# Mutating a minibinder against a DUF4160 protein

The target was a bacterial DUF4160 domain-containing protein, and the sequence used may represent just one domain of it.

Target sequence: MPTISMFYGMIIRMYCAPKEHNPPHFHVYYQDYTAVIDIRSGELTEGKLPSKQLKLILAWAEIR

Starting binder, a helical design of 94 residues: DEEEEEELLQLLMTVAILLVDYGDEETADRVAEALRRDREAFIRVVYEVIRELVKRNPELADKIKEILEQFKDAGSEEVRRVVERMMEIIEEAQ

The site combined a helical stretch of the target, from Ser51 to Ile63, with strand residues including Phe7, Met10 and Tyr30 and the loop residue Tyr8. The binder met it mainly through its first two helices.

All structures and changes in binding described here came from computation, not measurement. Each candidate was made by mutating the working design, the best binder up to that point, and was compared with it.

## Glu6Ile/Gly23Tyr/Glu25Trp/Arg39Trp

Binder Glu6 and Glu25 formed salt bridges with target Arg64 and Lys55, respectively, Gly23 made a backbone hydrogen bond to target Lys52, and Arg39 had no lasting contact. Replacing all four with bulky, largely nonpolar residues was predicted to be severely damaging.

The binder could no longer be placed reliably on the target. Lost charge pairs and added bulk were plausible causes, but no single mutation could be blamed.

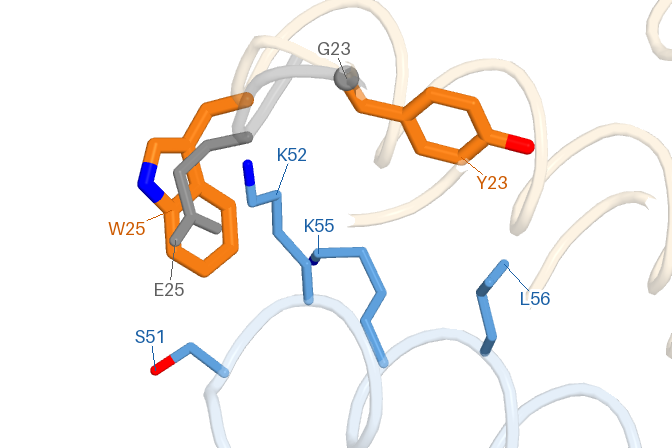
Glu25Trp and Gly23Tyr are shown with old side chains in gray, new ones in orange, and target Ser51, Lys52, Lys55 and Leu56 in blue. These views use one predicted model apiece and draw its polar contacts as dashes; the text follows the consensus of the predictions, so the two can differ.

## Asp24Gln/Ala32Gln/Arg36Glu

Binder Asp24 grazed target Lys52, Ala32 rested against target Lys55, and Arg36 lay on target Ala59 while pairing with target Glu62. Two glutamines and a charge reversal were predicted to be damaging.

Both glutamines made only glancing contacts. Binder Glu36 still met target Ala59 but lost the salt bridge, and its negative charge probably suited the acidic neighbourhood poorly.

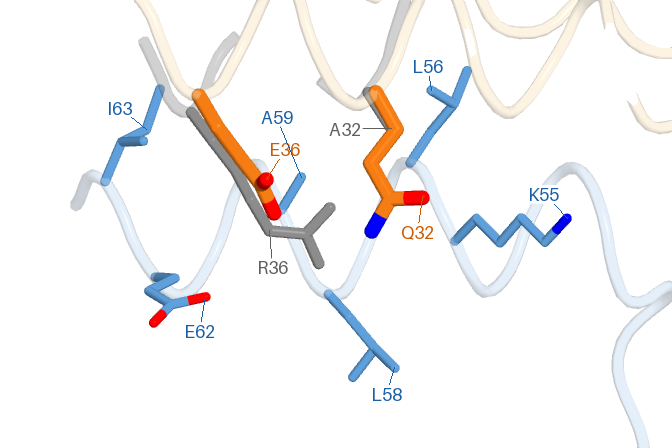
Arg36Glu and Ala32Gln appear beside target Lys55, Ala59 and Glu62.

## Asp1Ser/Gln10Asp/Leu11Phe/Thr14Asn

Binder Gln10 touched target Phe7 and hydrogen-bonded to the backbone of target Met6, while Thr14 leaned on target Tyr8. Binder Asp1 and Leu11 had no consistent partner. This candidate was predicted to be advantageous and became the working design.

Binder Asp10 only brushed target Phe7, but Asn14 packed against that ring and hydrogen-bonded to the backbone of target Tyr8. An amide suits exposed backbone groups, which may explain the gain, although Thr14Asn was never tested alone.

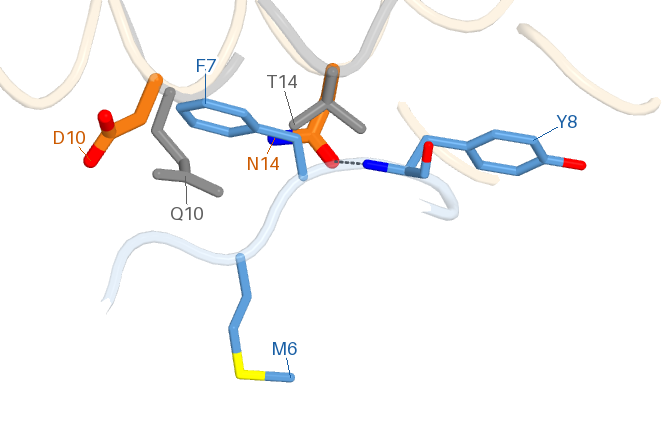
Thr14Asn and Gln10Asp are drawn with target Met6, Phe7 and Tyr8.

## Glu6Asp/Leu35Trp

Binder Glu6 now scarcely reached target Arg64, while Leu35, in helix 2, sat against target Ala59, Trp60 and Ile63. Shortening the first and enlarging the second was predicted to be damaging.

Binder Asp6 gained a salt bridge to target Arg64 and Trp35 kept the leucine's partners, but binder Leu9 lost its contacts with target Trp60 and Ile63. The large indole may have crowded this shared patch.

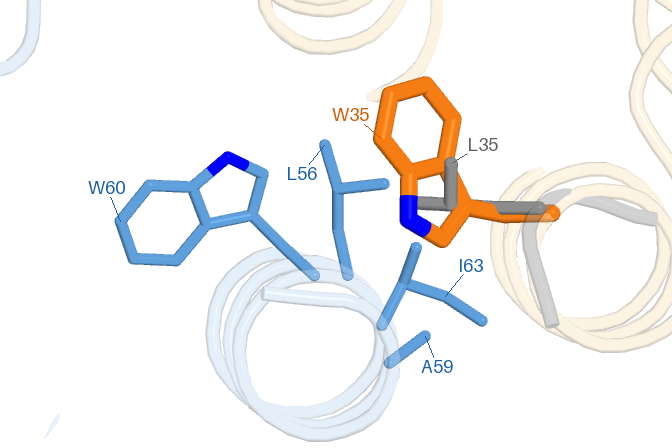
Leu35Trp is shown among target Leu56, Ala59, Trp60 and Ile63.

## Ile17Val/Glu25Arg/Leu35Ala

Binder Ile17 touched target Phe7, Met10 and Leu56, Glu25 engaged target Ser51, Lys52 and Lys55, and Leu35 covered the patch around target Trp60. The three mutations were predicted to be tolerated, with no clear change, and were not kept.

Binder Val17 retained only target Met10, while Arg25 and Ala35 made marginal contacts. Apparently neither the original salt bridge nor the full bulk of these hydrophobic residues was essential.

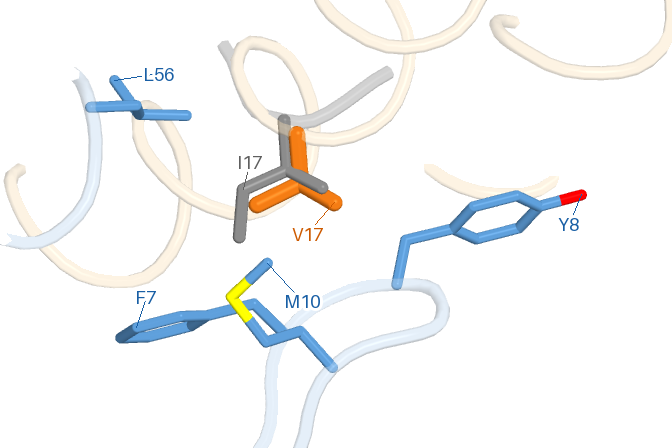
Ile17Val appears with target Phe7, Tyr8, Met10 and Leu56.

## Met13Glu/Ile17Thr

In binder helix 1, Met13 nestled among target Phe7, Leu56 and Trp60, sharing the first two with Ile17 one turn along. Making both polar was predicted to be highly damaging.

Binder Glu13 hydrogen-bonded to target Trp60, but neither new residue reached target Leu56, and binder Leu9 lost its packing. One hydrogen bond probably could not repay the cost of moving a charge from water into nonpolar surroundings.

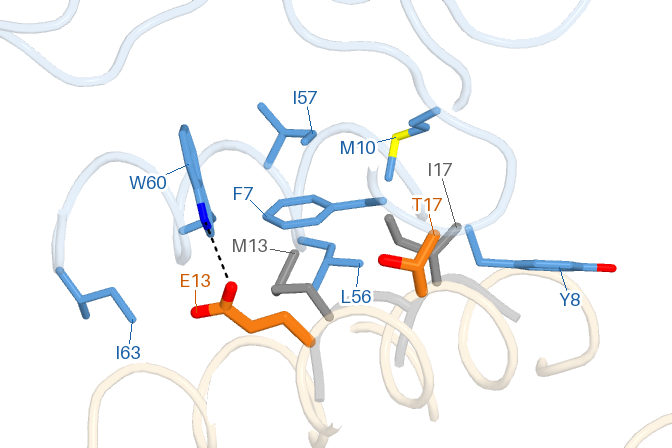
Met13Glu and Ile17Thr are drawn near target Phe7, Met10, Leu56 and Trp60.

## Leu9Glu/Met13His/Leu18Phe/Gly23Ala

Binder Leu9 and Met13 both contacted target Trp60, Leu18 lay against target Tyr8, and Gly23 bonded through its backbone to target Lys52. The predicted effect was severely damaging.

Binder Phe18 and Ala23 preserved their predecessors' contacts, and Glu9 paired with target Arg64. However, binder His13 lost target Phe7 and Leu56, and Asn14 lost its bond to target Tyr8. Added polarity may have shifted helix 1.

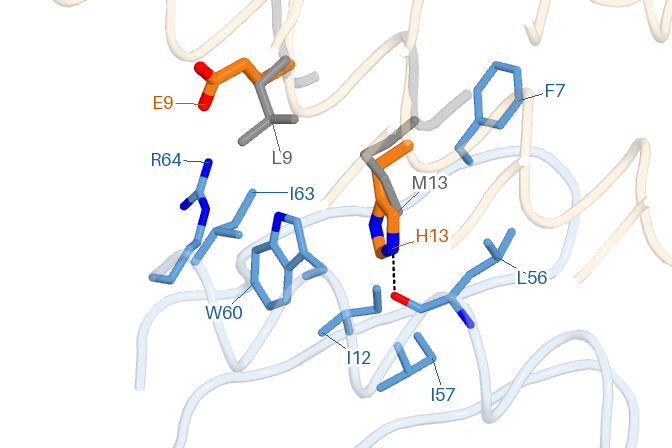
Met13His and Leu9Glu are shown with target Phe7, Ile57, Trp60 and Arg64.

## Glu2Asp/Met13Ile/Ala32Tyr/Arg36Lys

Binder Glu2 had no steady partner, Met13 spanned target Phe7, Leu56 and Trp60, and Ala32 and Arg36 met target Lys55 and Glu62, respectively. Together, their replacements were predicted to be strongly damaging.

Binder Tyr32 added contact with target Ala59, but Ile13 missed target Phe7, Lys36 formed no salt bridge, and Asn14 lost its hydrogen bond. Isoleucine and lysine preserved hydrophobicity and charge, so shape and reach may also have mattered.

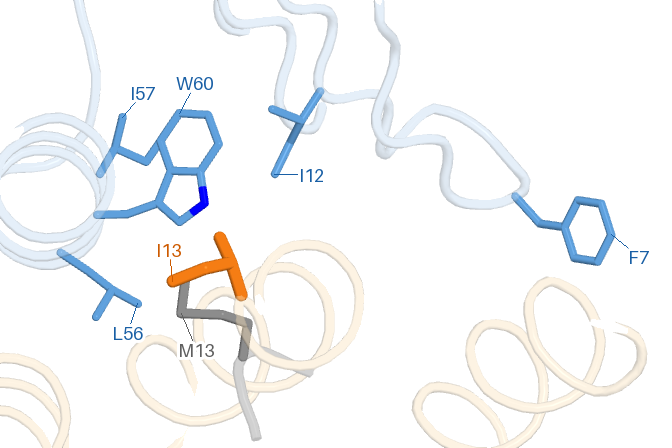
Met13Ile appears among target Phe7, Leu56, Ile57 and Trp60.

## Glu2Asp/Leu9Tyr

Glu2Asp, outside the interface, recurred alongside a mutation of binder Leu9, which touched target Trp60 and Ile63. The pair was predicted to be tolerated, without a gain, so the working design stood.

Binder Tyr9 held on to target Ile63 alone. Its ring presumably offered enough nonpolar surface to substitute for leucine.

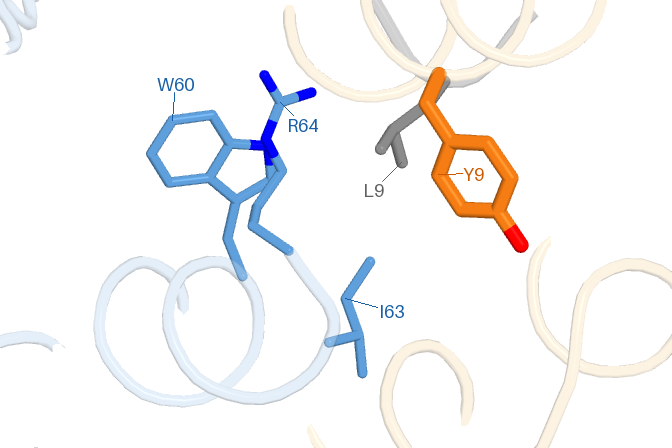
Leu9Tyr is drawn beside target Trp60, Ile63 and Arg64.

## Glu6Ser/Glu25Gln/Asp29Glu/Arg36Pro

Binder Glu6 skimmed target Arg64, Glu25 and Asp29 both paired with target Lys55, and Arg36 paired with target Glu62. Mutating all four was predicted to be damaging.

All three helix 2 salt bridges disappeared, although binder Gln25 still hydrogen-bonded to target Ser51. Their combined loss probably contributed, and proline, which lacks a backbone amide hydrogen, may have disturbed the helix.

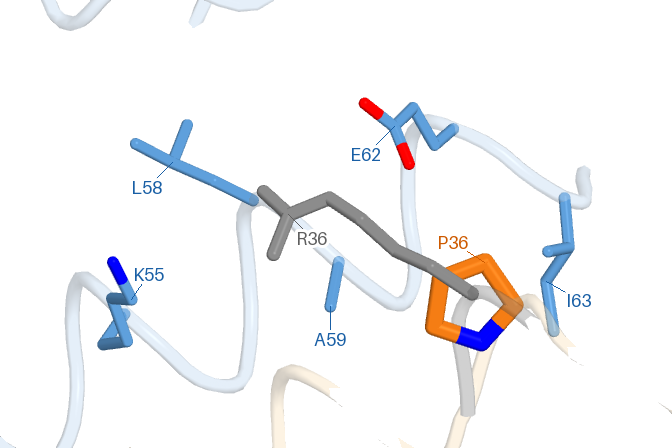
Arg36Pro is shown with target Ala59, Glu62 and Ile63.

## Asp21Ala/Arg39Ile

Binder Asp21 hydrogen-bonded to target Tyr30 and, through its backbone, to target Lys52, while Arg39 just reached target Ile63. Removing both charges was predicted to be tolerated, making little difference, and was not carried forward.

Binder Ala21 kept only the backbone bond, and Ile39 had no regular contact. The bond to target Tyr30 therefore seemed dispensable.

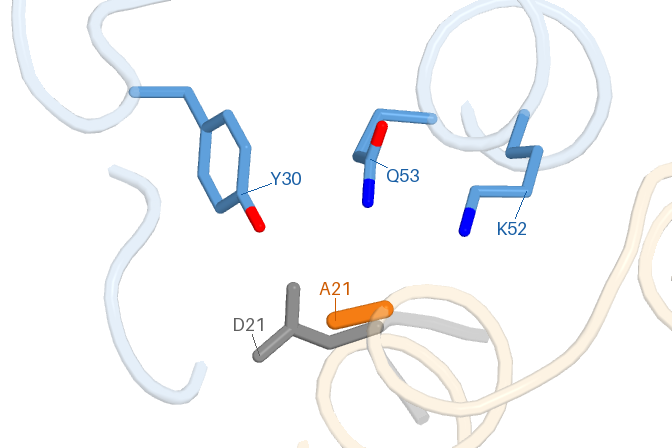
Asp21Ala appears near target Tyr30, Lys52 and Gln53.

## Glu3Ala/Ile17Ala/Val45Thr

Of these binder residues, only Ile17 consistently met the target, at Phe7, Met10 and Leu56. The combination was predicted to be advantageous, and all three mutations entered the working design.

Binder Ala17 touched only target Phe7, while Ala3 and Thr45 stayed out of the interface. The contacts did not explain the gain, though a smaller residue 17 might have eased crowding.

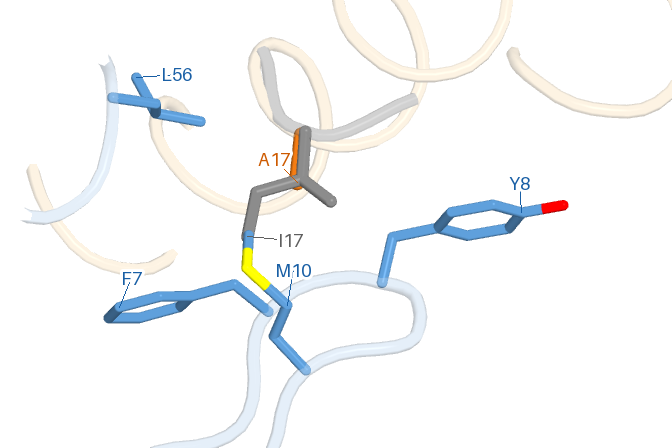
Ile17Ala is drawn with target Phe7, Tyr8, Met10 and Leu56.

## Leu9His/Glu25Tyr/Arg36Ala/Lys63Val

Binder Leu9 lay on target Trp60 and Ile63, Glu25 and Arg36 formed salt bridges with target Lys55 and Glu62, and binder Lys63 grazed target Tyr8. These mutations were predicted to be severely damaging.

No dependable model of the complex emerged. Removing two charge pairs while making a hydrophobic contact more polar may have been too much at once.

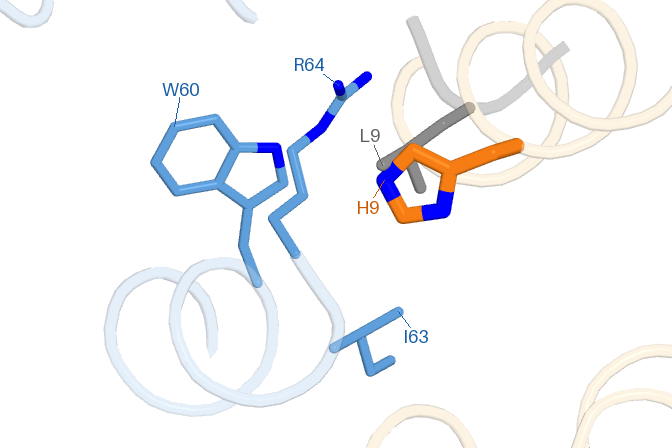
Leu9His is shown beside target Trp60, Ile63 and Arg64.

## Ala16Phe/Val20Leu

Binder Ala16 and Val20 both pressed against target Leu56, and Val20 also met target Lys52. Enlarging the two was predicted to be highly damaging.

Both kept their partners, but contacts changed along helix 1: binder Asn14 lost its bond to target Tyr8, and Ala17 exchanged target Phe7 for target Gln53. The extra bulk probably pushed the helix out of position.

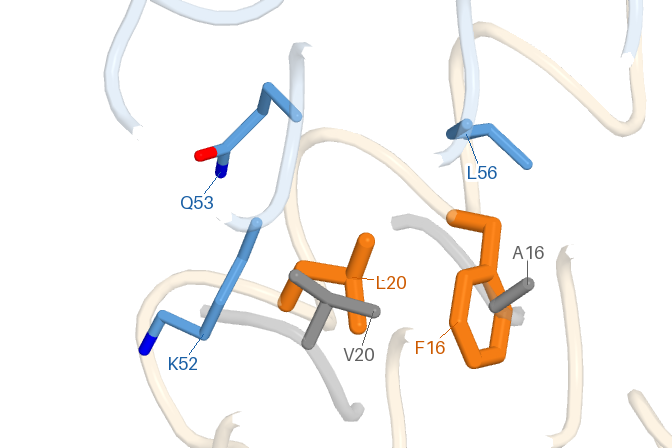
Val20Leu and Ala16Phe appear with target Lys52, Gln53 and Leu56.

## Asp21Glu/Tyr22Glu

At the end of binder helix 1, Asp21 bonded to target Tyr30 and Lys52, whereas Tyr22 had no persistent contact. Glutamate at both positions was predicted to be advantageous, and the pair was kept.

Binder Glu21 made the same hydrogen bonds and Glu22 found no partner, leaving the gain unexplained by contacts. Extra negative charge near the target's lysines was one possible cause.

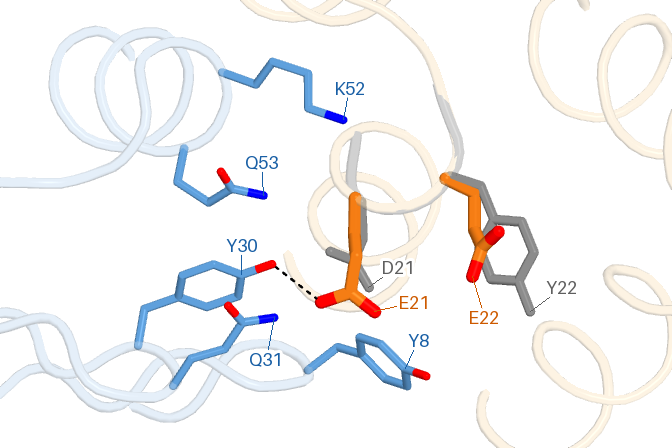
Asp21Glu and Tyr22Glu are drawn near target Tyr8, Tyr30, Gln31 and Lys52.

## Ala17Tyr/Val20Glu/Glu25Trp/Ile67Phe

Binder Ala17 touched target Phe7, Val20 and Glu25 both met target Lys52, and Ile67, in helix 4, rested on target Tyr8. Three aromatic rings and a new acidic residue were predicted to be severely damaging.

The binder's position became uncertain. Overfilling the interface, or placing a charge against target Leu56, could have been responsible.

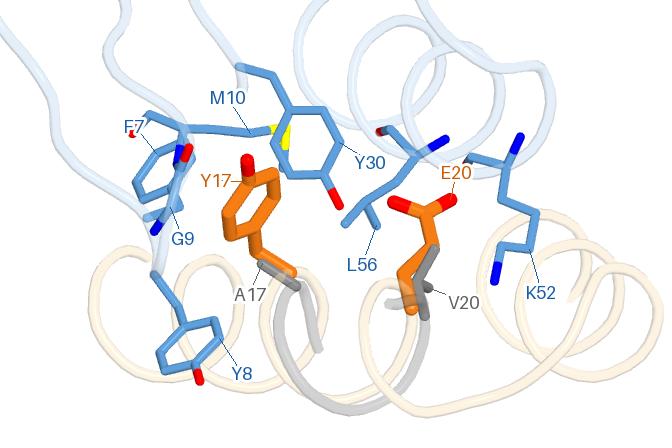
Ala17Tyr and Val20Glu are overlaid on the earlier design's pose, with target Phe7, Met10, Lys52 and Leu56.

## Ala17Arg/Glu25Gln/Ile67Leu

Binder Ala17 and Ile67 contacted target Phe7 and Tyr8, respectively, and Glu25 paired with target Lys55. This set was predicted to be strongly damaging.

Again, no bound arrangement could be trusted. A long, charged arginine facing nonpolar residues was the likeliest cause, although it was not tested separately.

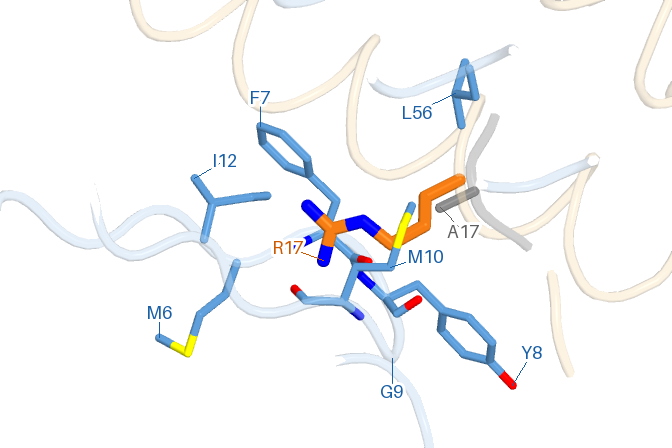
Ala17Arg is superimposed on the earlier design's pose, with target Phe7, Tyr8, Met10 and Leu56.

## The final design and what the target wanted

The best design combined Asp1Ser/Gln10Asp/Leu11Phe/Thr14Asn, Glu3Ala/Ile17Ala/Val45Thr and Asp21Glu/Tyr22Glu. Together these were predicted to be highly advantageous over the start, and the interface was modelled with confidence.

Final sequence: SEAEEEELLDFLMNVAALLVEEGDEETADRVAEALRRDREAFIRTVYEVIRELVKRNPELADKIKEILEQFKDAGSEEVRRVVERMMEIIEEAQ

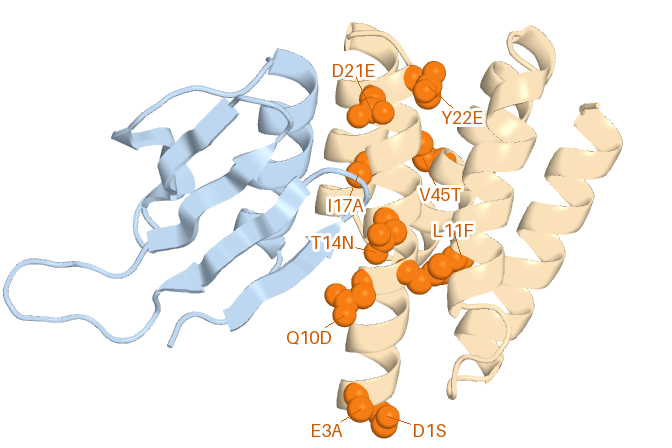
The final complex shows the target in pale blue, the binder in pale orange, and side chains that differ from the start as orange spheres.

Because mutations came in groups, preferences at single positions remained inferences. The predictions favored a nonpolar centre, with binder Met13 against target Phe7, Leu56 and Trp60, flanked by hydrophobic residues at binder positions 9 and 35. They favored compact side chains at binder positions 16, 17 and 20, and Asn14 bonding to the backbone of target Met6 and Tyr8, with binder Leu18 and Ile67 against that tyrosine.

Around this centre, they favored binder Arg36 opposite target Glu62, and acidic residues at binder positions 21, 22, 25 and 29, toward the target's lysines, although those at 21 and 25 appeared replaceable. They argued against polar or branched replacements for Met13, added bulk at 16, 17, 20 or 35, and removing several salt bridges at once.